# Designing a nanobody against rRNA small subunit methyltransferase H

The target is rRNA small subunit methyltransferase H from Gammaproteobacteria.

Target sequence: MMENYKHTTVLLDEAVNGLNIRPDGIYIDGTFGRGGHSRLILSRLGAEGRLLAIDRDPQAIAVAQTIDDPRFSIVHGPFSQLAEYVGERNLTGKIDGILLESRRLFPAA

Starting nanobody, numbered sequentially rather than by an antibody scheme: QLQLVESGGGLVQAGGSMRLSCAASRNITKYFMGWHRQAPGKQRELVAKIAATATKYADSVKGRFTISRDNTKNTVYLQMNSLKVEDTAVYYCAADDWWAGKTYWGQGTQVTVSS

Predicted structure:
Amino acid sequence: MMENYKHTTVLLDEAVNGLNIRPDGIYIDGTFGRGGHSRLILSRLGAEGRLLAIDRDPQAIAVAQTIDDPRFSIVHGPFSQLAEYVGERNLTGKIDGILLESRRLFPAA
Amino acid sequence: QLQLVESGGGLVQAGGSMRLSCAASRNITKYFMGWHRQAPGKQRELVAKIAATATKYADSVKGRFTISRDNTKNTVYLQMNSLKVEDTAVYYCAADDWWAGKTYWGQGTQVTVSS
């Protein structure tokens, strides 16, 4: 079955609400950007929650470095390498949700 | 390597208060900081843990102990109030680099609560 993808711009709160953040969950922010989604996700995490962000833009990395929170880490690189980033951190099979800011993937029907 | 040195332990009467400090040899911003304790004949247990601001406490110390951190001084504190004889233990500071899977430990400080 072929999946169709629509490019959809989503509001910050709606995108994060769709992840159904658990305080102890592990999440991915697929494109850090200016950190809006990441900061909202962090505000919903407890001490055991974790957030890994990804961005290829070095200006986004510079913004991410201002987040002084051990629950947060950022990878400078393309989203297409997600499996490698996750595997290198022993997170394979442990991710509770992934946010894709610039695109909305249709679920399989 | 990150070095941690605890201070502030000693002898205290039950019902009393004591503050432990943990000085780190370098910046602690990227670490979960925490206090663990080990009573004689028992396993080391988590007492309190702090991320940036989010905290977690063992049930046995909730409402009595408070963890805090001052990243500008590379220091972590444990304020212990309403102390009980059962709180007698060696208290260890820990710094956890979770993303790298590495934990650093201090040498511990003795807390003895007398009745």

None of these binders was made or tested; all structures and binding effects are predictions.

## The CDR3 and CDR1 loops

Q: What does arginine in place of Gly101 do in the binder's CDR3?

A: Computed binding goes up. Glycine has no lasting contact, whereas the long arginine side chain reaches the target's Asn90 with a hydrogen bond, a plausible source of the gain. This design becomes the template, the best so far and the base for further mutations.

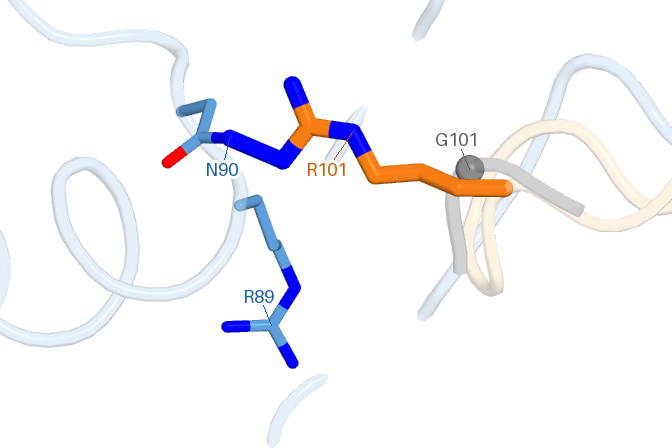
Arginine (orange) in place of Gly101 (gray), with the target's Arg89 and Asn90 in blue. Dashes in these pictures mark polar contacts in a single prediction; only those that persist from model to model count as bonds in the text.

Q: What about leucine in place of Phe32 in CDR1, with arginine in place of Trp99 in CDR3?

A: The pair is computed to be strongly unfavorable. Trp99 lies against target residues 50–52, 71–73 and Arg89, and hydrogen-bonds to the target's Pro70 backbone; arginine keeps only Ser73. Leu32 also loosens phenylalanine's hold on the target's Arg50, Pro70 and Arg71, so either mutation could contribute.

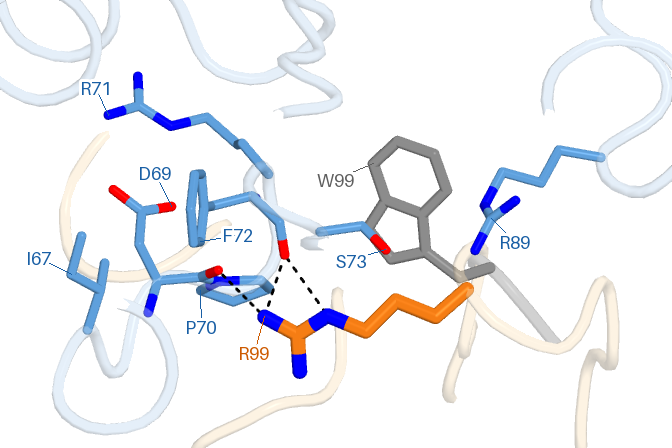
Arginine in place of Trp99, with target residues including Pro70, Arg71, Phe72 and Ser73.

Q: How does leucine in place of Thr29 fare in CDR1?

A: Computed binding is essentially unchanged. Either side chain rests against the target's Asp68. The binder's Lys30 gains contact with that aspartate and a hydrogen bond to the target's Gln65 backbone, without evident benefit. The template keeps threonine.

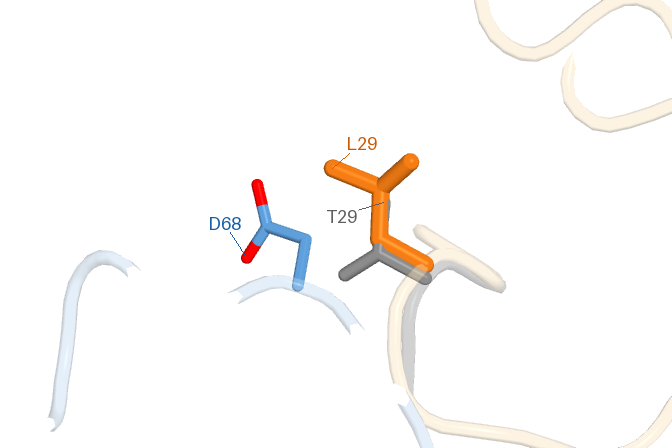
Leucine in place of Thr29, beside the target's Asp68.

Q: What happens with glutamine in place of Arg101?

A: The design is less likely to bind, by the model. The shorter glutamine only grazes the target's Asn90, and losing the hydrogen bond may be what hurts on this template.

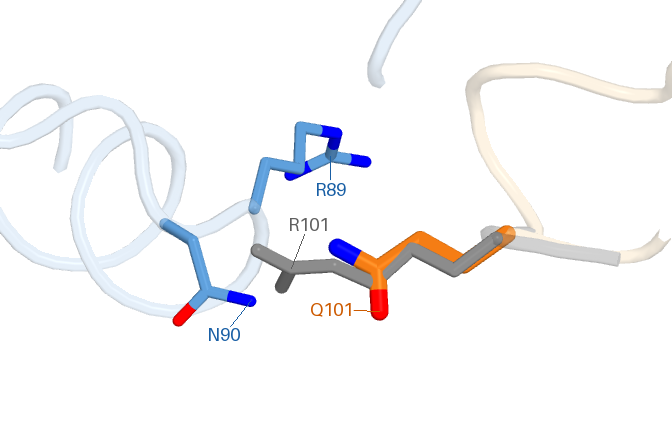
Glutamine in place of Arg101, with the target's Arg89 and Asn90.

Q: What if CDR3 carries tyrosine in place of Trp98 and glutamate in place of Trp99?

A: Computed binding drops sharply. In the template, both tryptophans lean on the target's Arg50, and Trp99 covers the adjoining strands. The new design cannot be placed reliably, so lost aromatic surface is only a likely explanation.

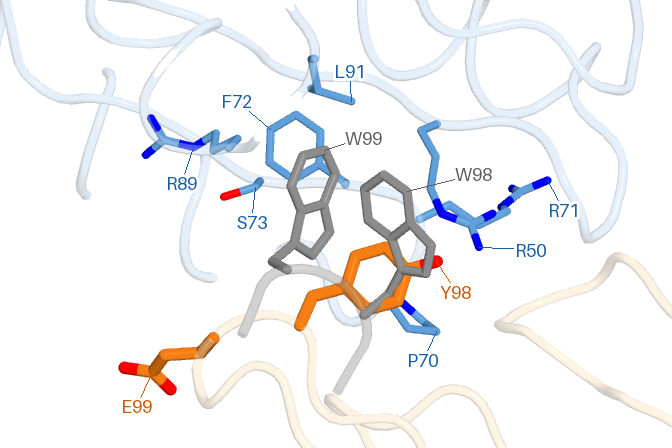
Tyrosine in place of Trp98 and glutamate in place of Trp99, overlaid on the template's pose near target Arg50, Arg71 and Leu91.

## The CDR1 and CDR2 side

Q: How does leucine in place of Phe32 combine with histidine in place of Lys56 in CDR2?

A: By the model, this design is far less likely to bind. Histidine, shorter and mostly neutral, loses lysine's salt bridge to the target's Glu48. Of phenylalanine's target partners, leucine keeps only Pro70. The two effects cannot be separated.

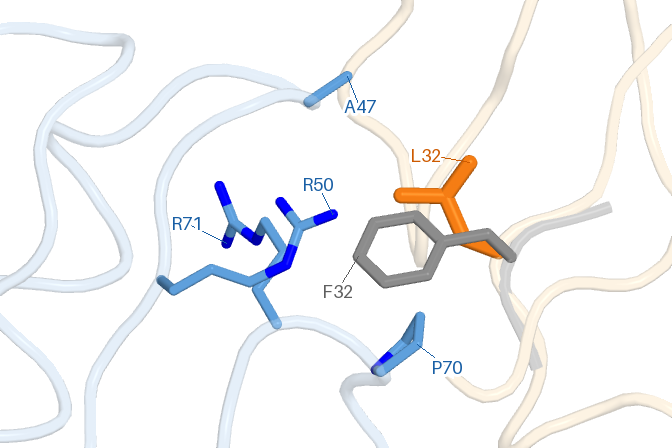
Leucine in place of Phe32, with the target's Ala47, Arg50, Pro70 and Arg71.

Q: What does threonine in place of Ala51 do in CDR2?

A: It is computed to be highly unfavorable. Alanine sits against the target's Pro70 and Arg71, while the threonine design has no dependable bound arrangement. A branched side chain may not fit there.

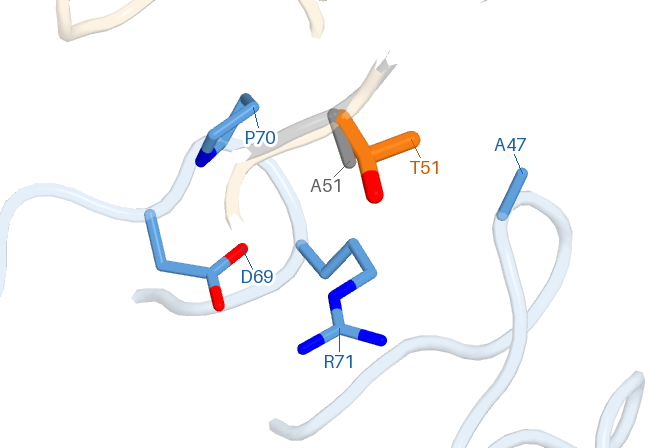
Threonine in place of Ala51, overlaid on the template's pose near target Ala47, Pro70 and Arg71.

Q: And tyrosine in place of Phe32?

A: Computed binding falls steeply. Phenylalanine meets the target's Arg50, Pro70 and Arg71, and adding one hydroxyl leaves the binder's placement uncertain. The longer side chain may crowd this spot.

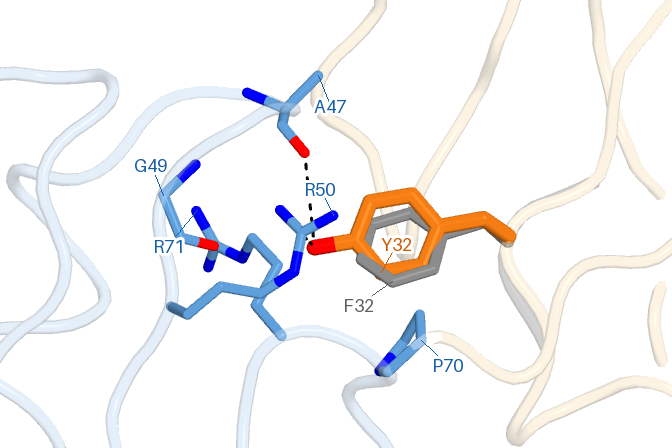
Tyrosine in place of Phe32, with target residues including Arg50, Pro70 and Arg71.

Q: What follows from valine in place of Ala52 in CDR2?

A: Binding becomes much less likely, by the model. Alanine lies against the target's Asp69, and with valine no trustworthy complex emerges. Two extra methyl groups may be too bulky so near that loop.

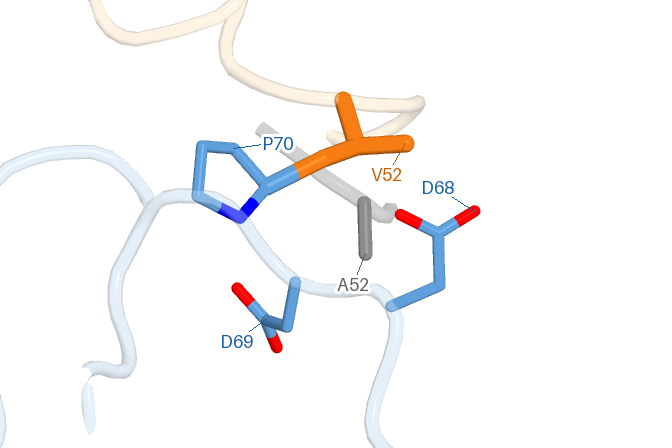
Valine in place of Ala52, with the target's Asp68, Asp69 and Pro70.

Q: And threonine in place of Phe32?

A: This mutation is computed to be favorable and joins the template. Threonine only brushes the target's Arg50 and Pro70, but CDR2 adjusts. The binder's Lys49 settles against target Ala47 and Glu48, away from the like charge of Arg50, while the binder's Ala51 trades target Pro70 for Ala47.

Removing the ring may let CDR2 sit better. Both Leu32 designs show a similar Lys49 shift, though their second mutations could mask any benefit.

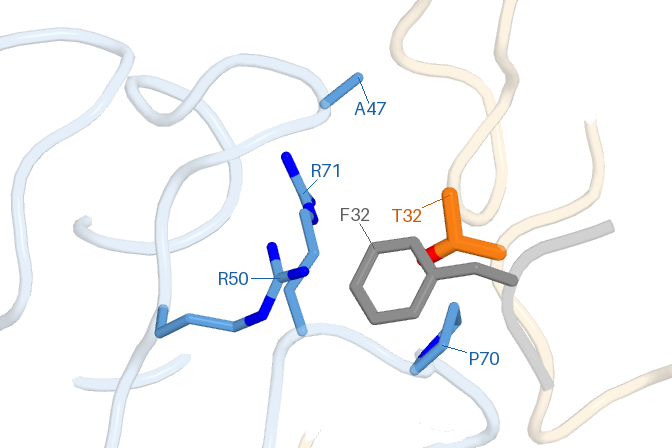
Threonine in place of Phe32, with the target's Ala47, Arg50, Pro70 and Arg71.

Q: What about arginine in place of Tyr31 in CDR1, plus tyrosine in place of Thr55 in CDR2?

A: Computed binding goes down. Before and after, position 31 skims the target's Pro70 and position 55 its Ala47. The binder's Lys30 gains contact with target Asp68, so the contacts do not explain the decline.

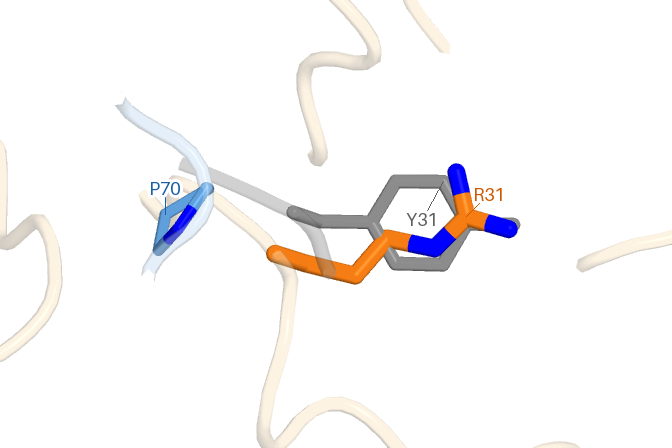
Arginine in place of Tyr31, near the target's Pro70.

## CDR3 and the edge of CDR1

Q: What does tyrosine in place of Trp98 do alone?

A: The design is far less likely to bind, by the model. Tryptophan spans the target's Ile26, Arg50 and Leu91, but tyrosine reaches only Arg50. The smaller ring apparently cannot cover the two hydrophobic residues.

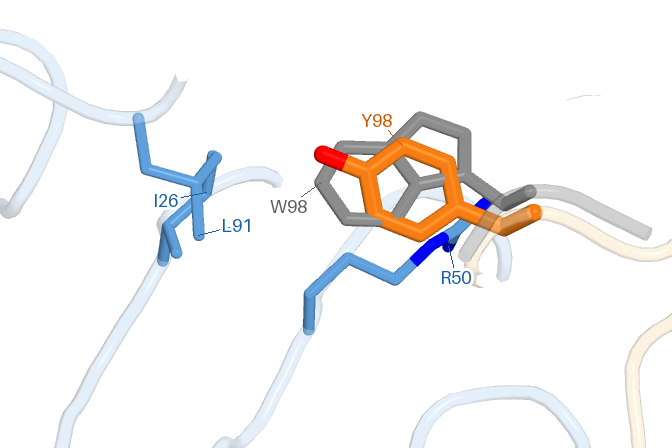
Tyrosine in place of Trp98, with the target's Ile26, Arg50 and Leu91.

Q: And glutamate in place of Trp99 alone?

A: It is computed to be very unfavorable. The binder adopts a different pose, where glutamate hydrogen-bonds to the target's Asn90 and forms a salt bridge with its Lys94. These polar links seem a poor exchange for tryptophan's broad contact with the strands.

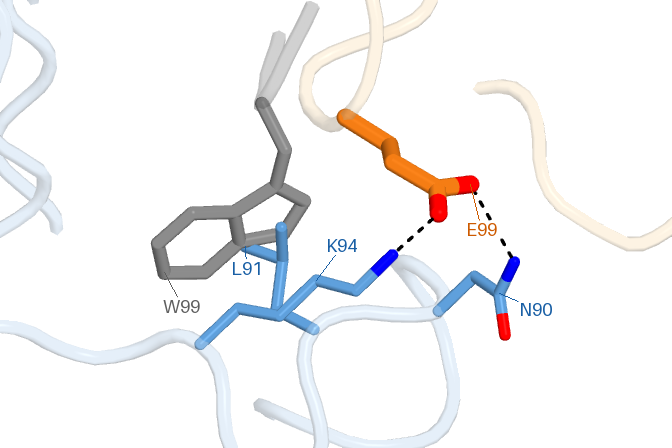
Glutamate in place of Trp99, with the template overlaid on the new pose near target Asn90, Leu91 and Lys94.

Q: What happens with aspartate in place of Trp98 and serine in place of Arg101?

A: Computed binding goes down heavily, and the binder's position becomes unclear. In this template Arg101 only grazes the target's Arg89 and Asn90, so losing Trp98's hydrophobic contacts is the likelier cause, although the pair cannot prove it.

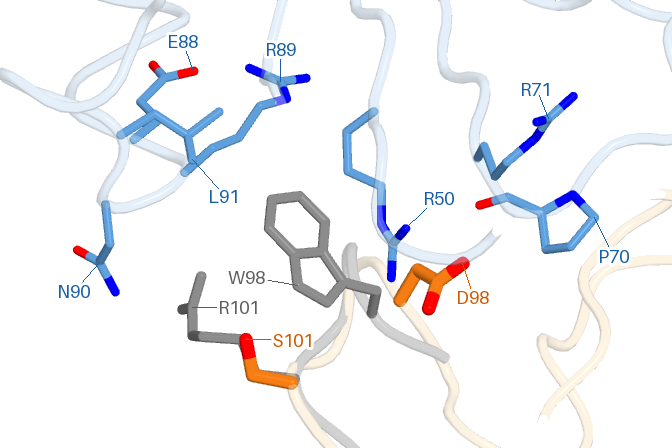
Aspartate in place of Trp98 and serine in place of Arg101, overlaid on the template's pose near target Arg50, Arg89, Asn90 and Leu91.

Q: What happens with leucine in place of Thr29 and threonine in place of Arg101?

A: The design is more likely to bind, by the model, and both mutations enter the template. Leu29 keeps the contact with target Asp68, while Thr101 gives up arginine's faint contacts. This offers no clear reason for the gain. Leucine alone is neutral on an earlier template, but neither mutation is isolated on this one.

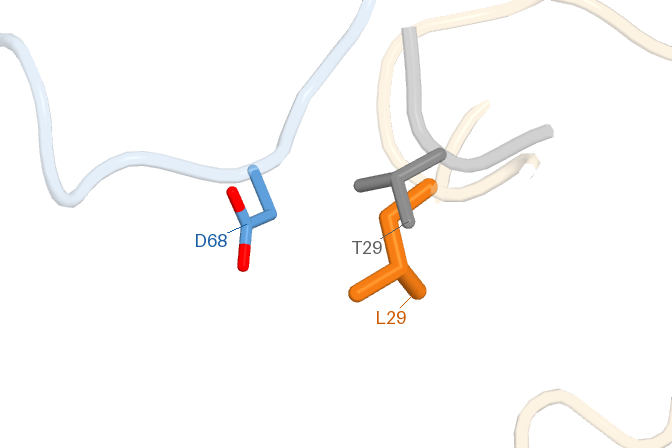
Leucine in place of Thr29, next to the target's Asp68.

## The CDR3 and CDR2 contacts

Q: How does phenylalanine in place of Trp99 fare?

A: Computed binding falls a long way. Phenylalanine retains target residues 71–73 but loses 50–52 and Arg89. It also lacks a ring NH to donate to the target's Pro70 backbone. Aromatic character alone appears insufficient.

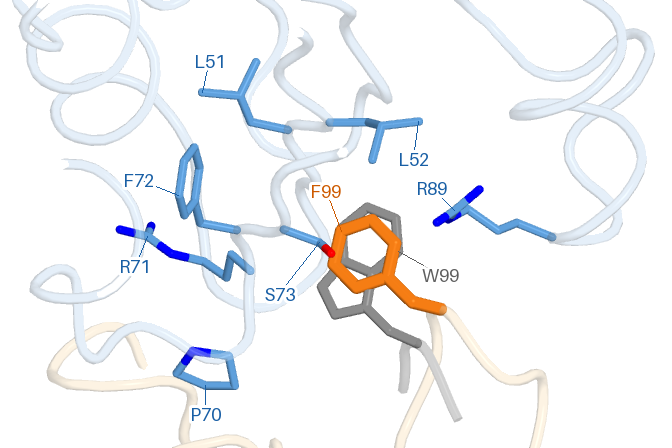
Phenylalanine in place of Trp99, with target residues including Leu51, Leu52, Pro70 and Phe72.

Q: What does isoleucine in place of Lys56 do?

A: The mutation is computed to be strongly unfavorable, and no reliable pose results. Lysine lies along the target's Glu48 and pairs with its charge. Isoleucine cannot form that salt bridge, which probably explains the loss.

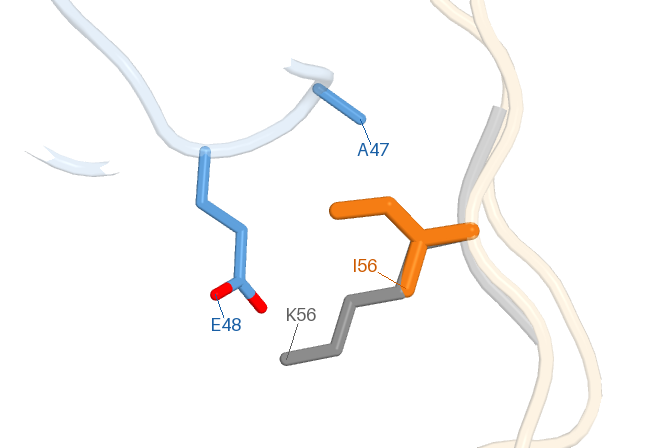
Isoleucine in place of Lys56, overlaid on the template's pose near target Ala47 and Glu48.

Q: What about glutamine in place of Trp99?

A: Binding is less likely, by the model. Glutamine offers just a hydrogen bond to the target's Ser73, and the binder's Ala52 loses target Asp69. Trp98 leaves the target's Ile26 and Leu91 for its Leu51, Arg71 and Ser73, perhaps softening the loss by partly filling the vacancy.

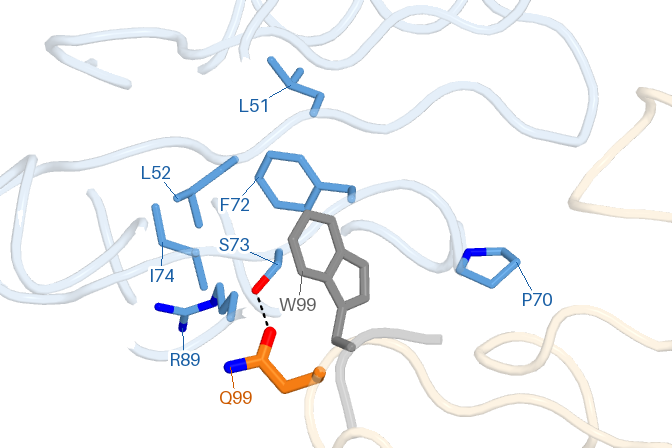
Glutamine in place of Trp99, with target residues including Leu51, Pro70 and Ser73.

Q: What follows from glycine in place of Ala51?

A: Computed binding drops greatly. Alanine touches the target's Ala47 and Arg71, and without its methyl group the binder has no convincing placement. Given the threonine result, this position seems to need alanine's size.

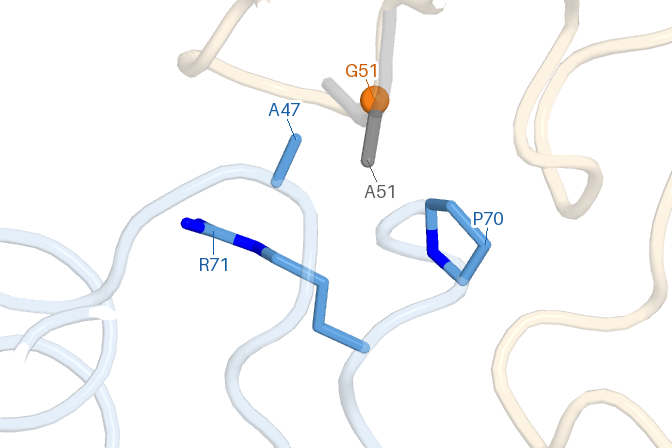
Glycine in place of Ala51, overlaid on the template's pose near target Ala47, Pro70 and Arg71.

## The whole interface

The best design carries leucine in place of Thr29, threonine in place of Phe32 and threonine in place of Gly101. By the model, it is far more likely to bind than the starting nanobody, and its interface is predicted with confidence.

Final sequence: QLQLVESGGGLVQAGGSMRLSCAASRNILKYTMGWHRQAPGKQRELVAKIAATATKYADSVKGRFTISRDNTKNTVYLQMNSLKVEDTAVYYCAADDWWATKTYWGQGTQVTVSS

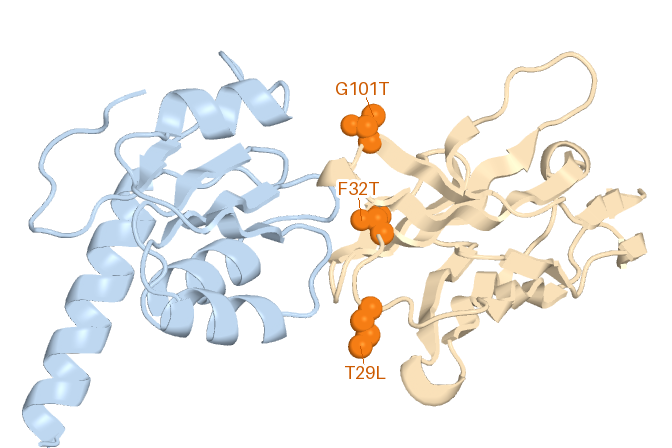
The final complex, with the target pale blue, the binder pale orange and side chains that differ from the start as orange spheres.

The predictions favor two tryptophans in CDR3: Trp98 over the target's Ile26, Arg50 and Leu91, and Trp99 across its strands, hydrogen-bonded to its Pro70 backbone. In CDR2 they favor alanines at 51 and 52, close against the target's loops, and a positive Lys56, which joins Lys49 in pairing with the target's Glu48.

At binder position 32, small threonine is preferred to an aromatic ring. Leu29, beside the target's Asp68, and Thr101 are favored as a pair, for unclear reasons. The predictions argue against replacing either tryptophan, even with another aromatic residue, removing the charge at 56, enlarging either alanine, or trimming Ala51 to glycine.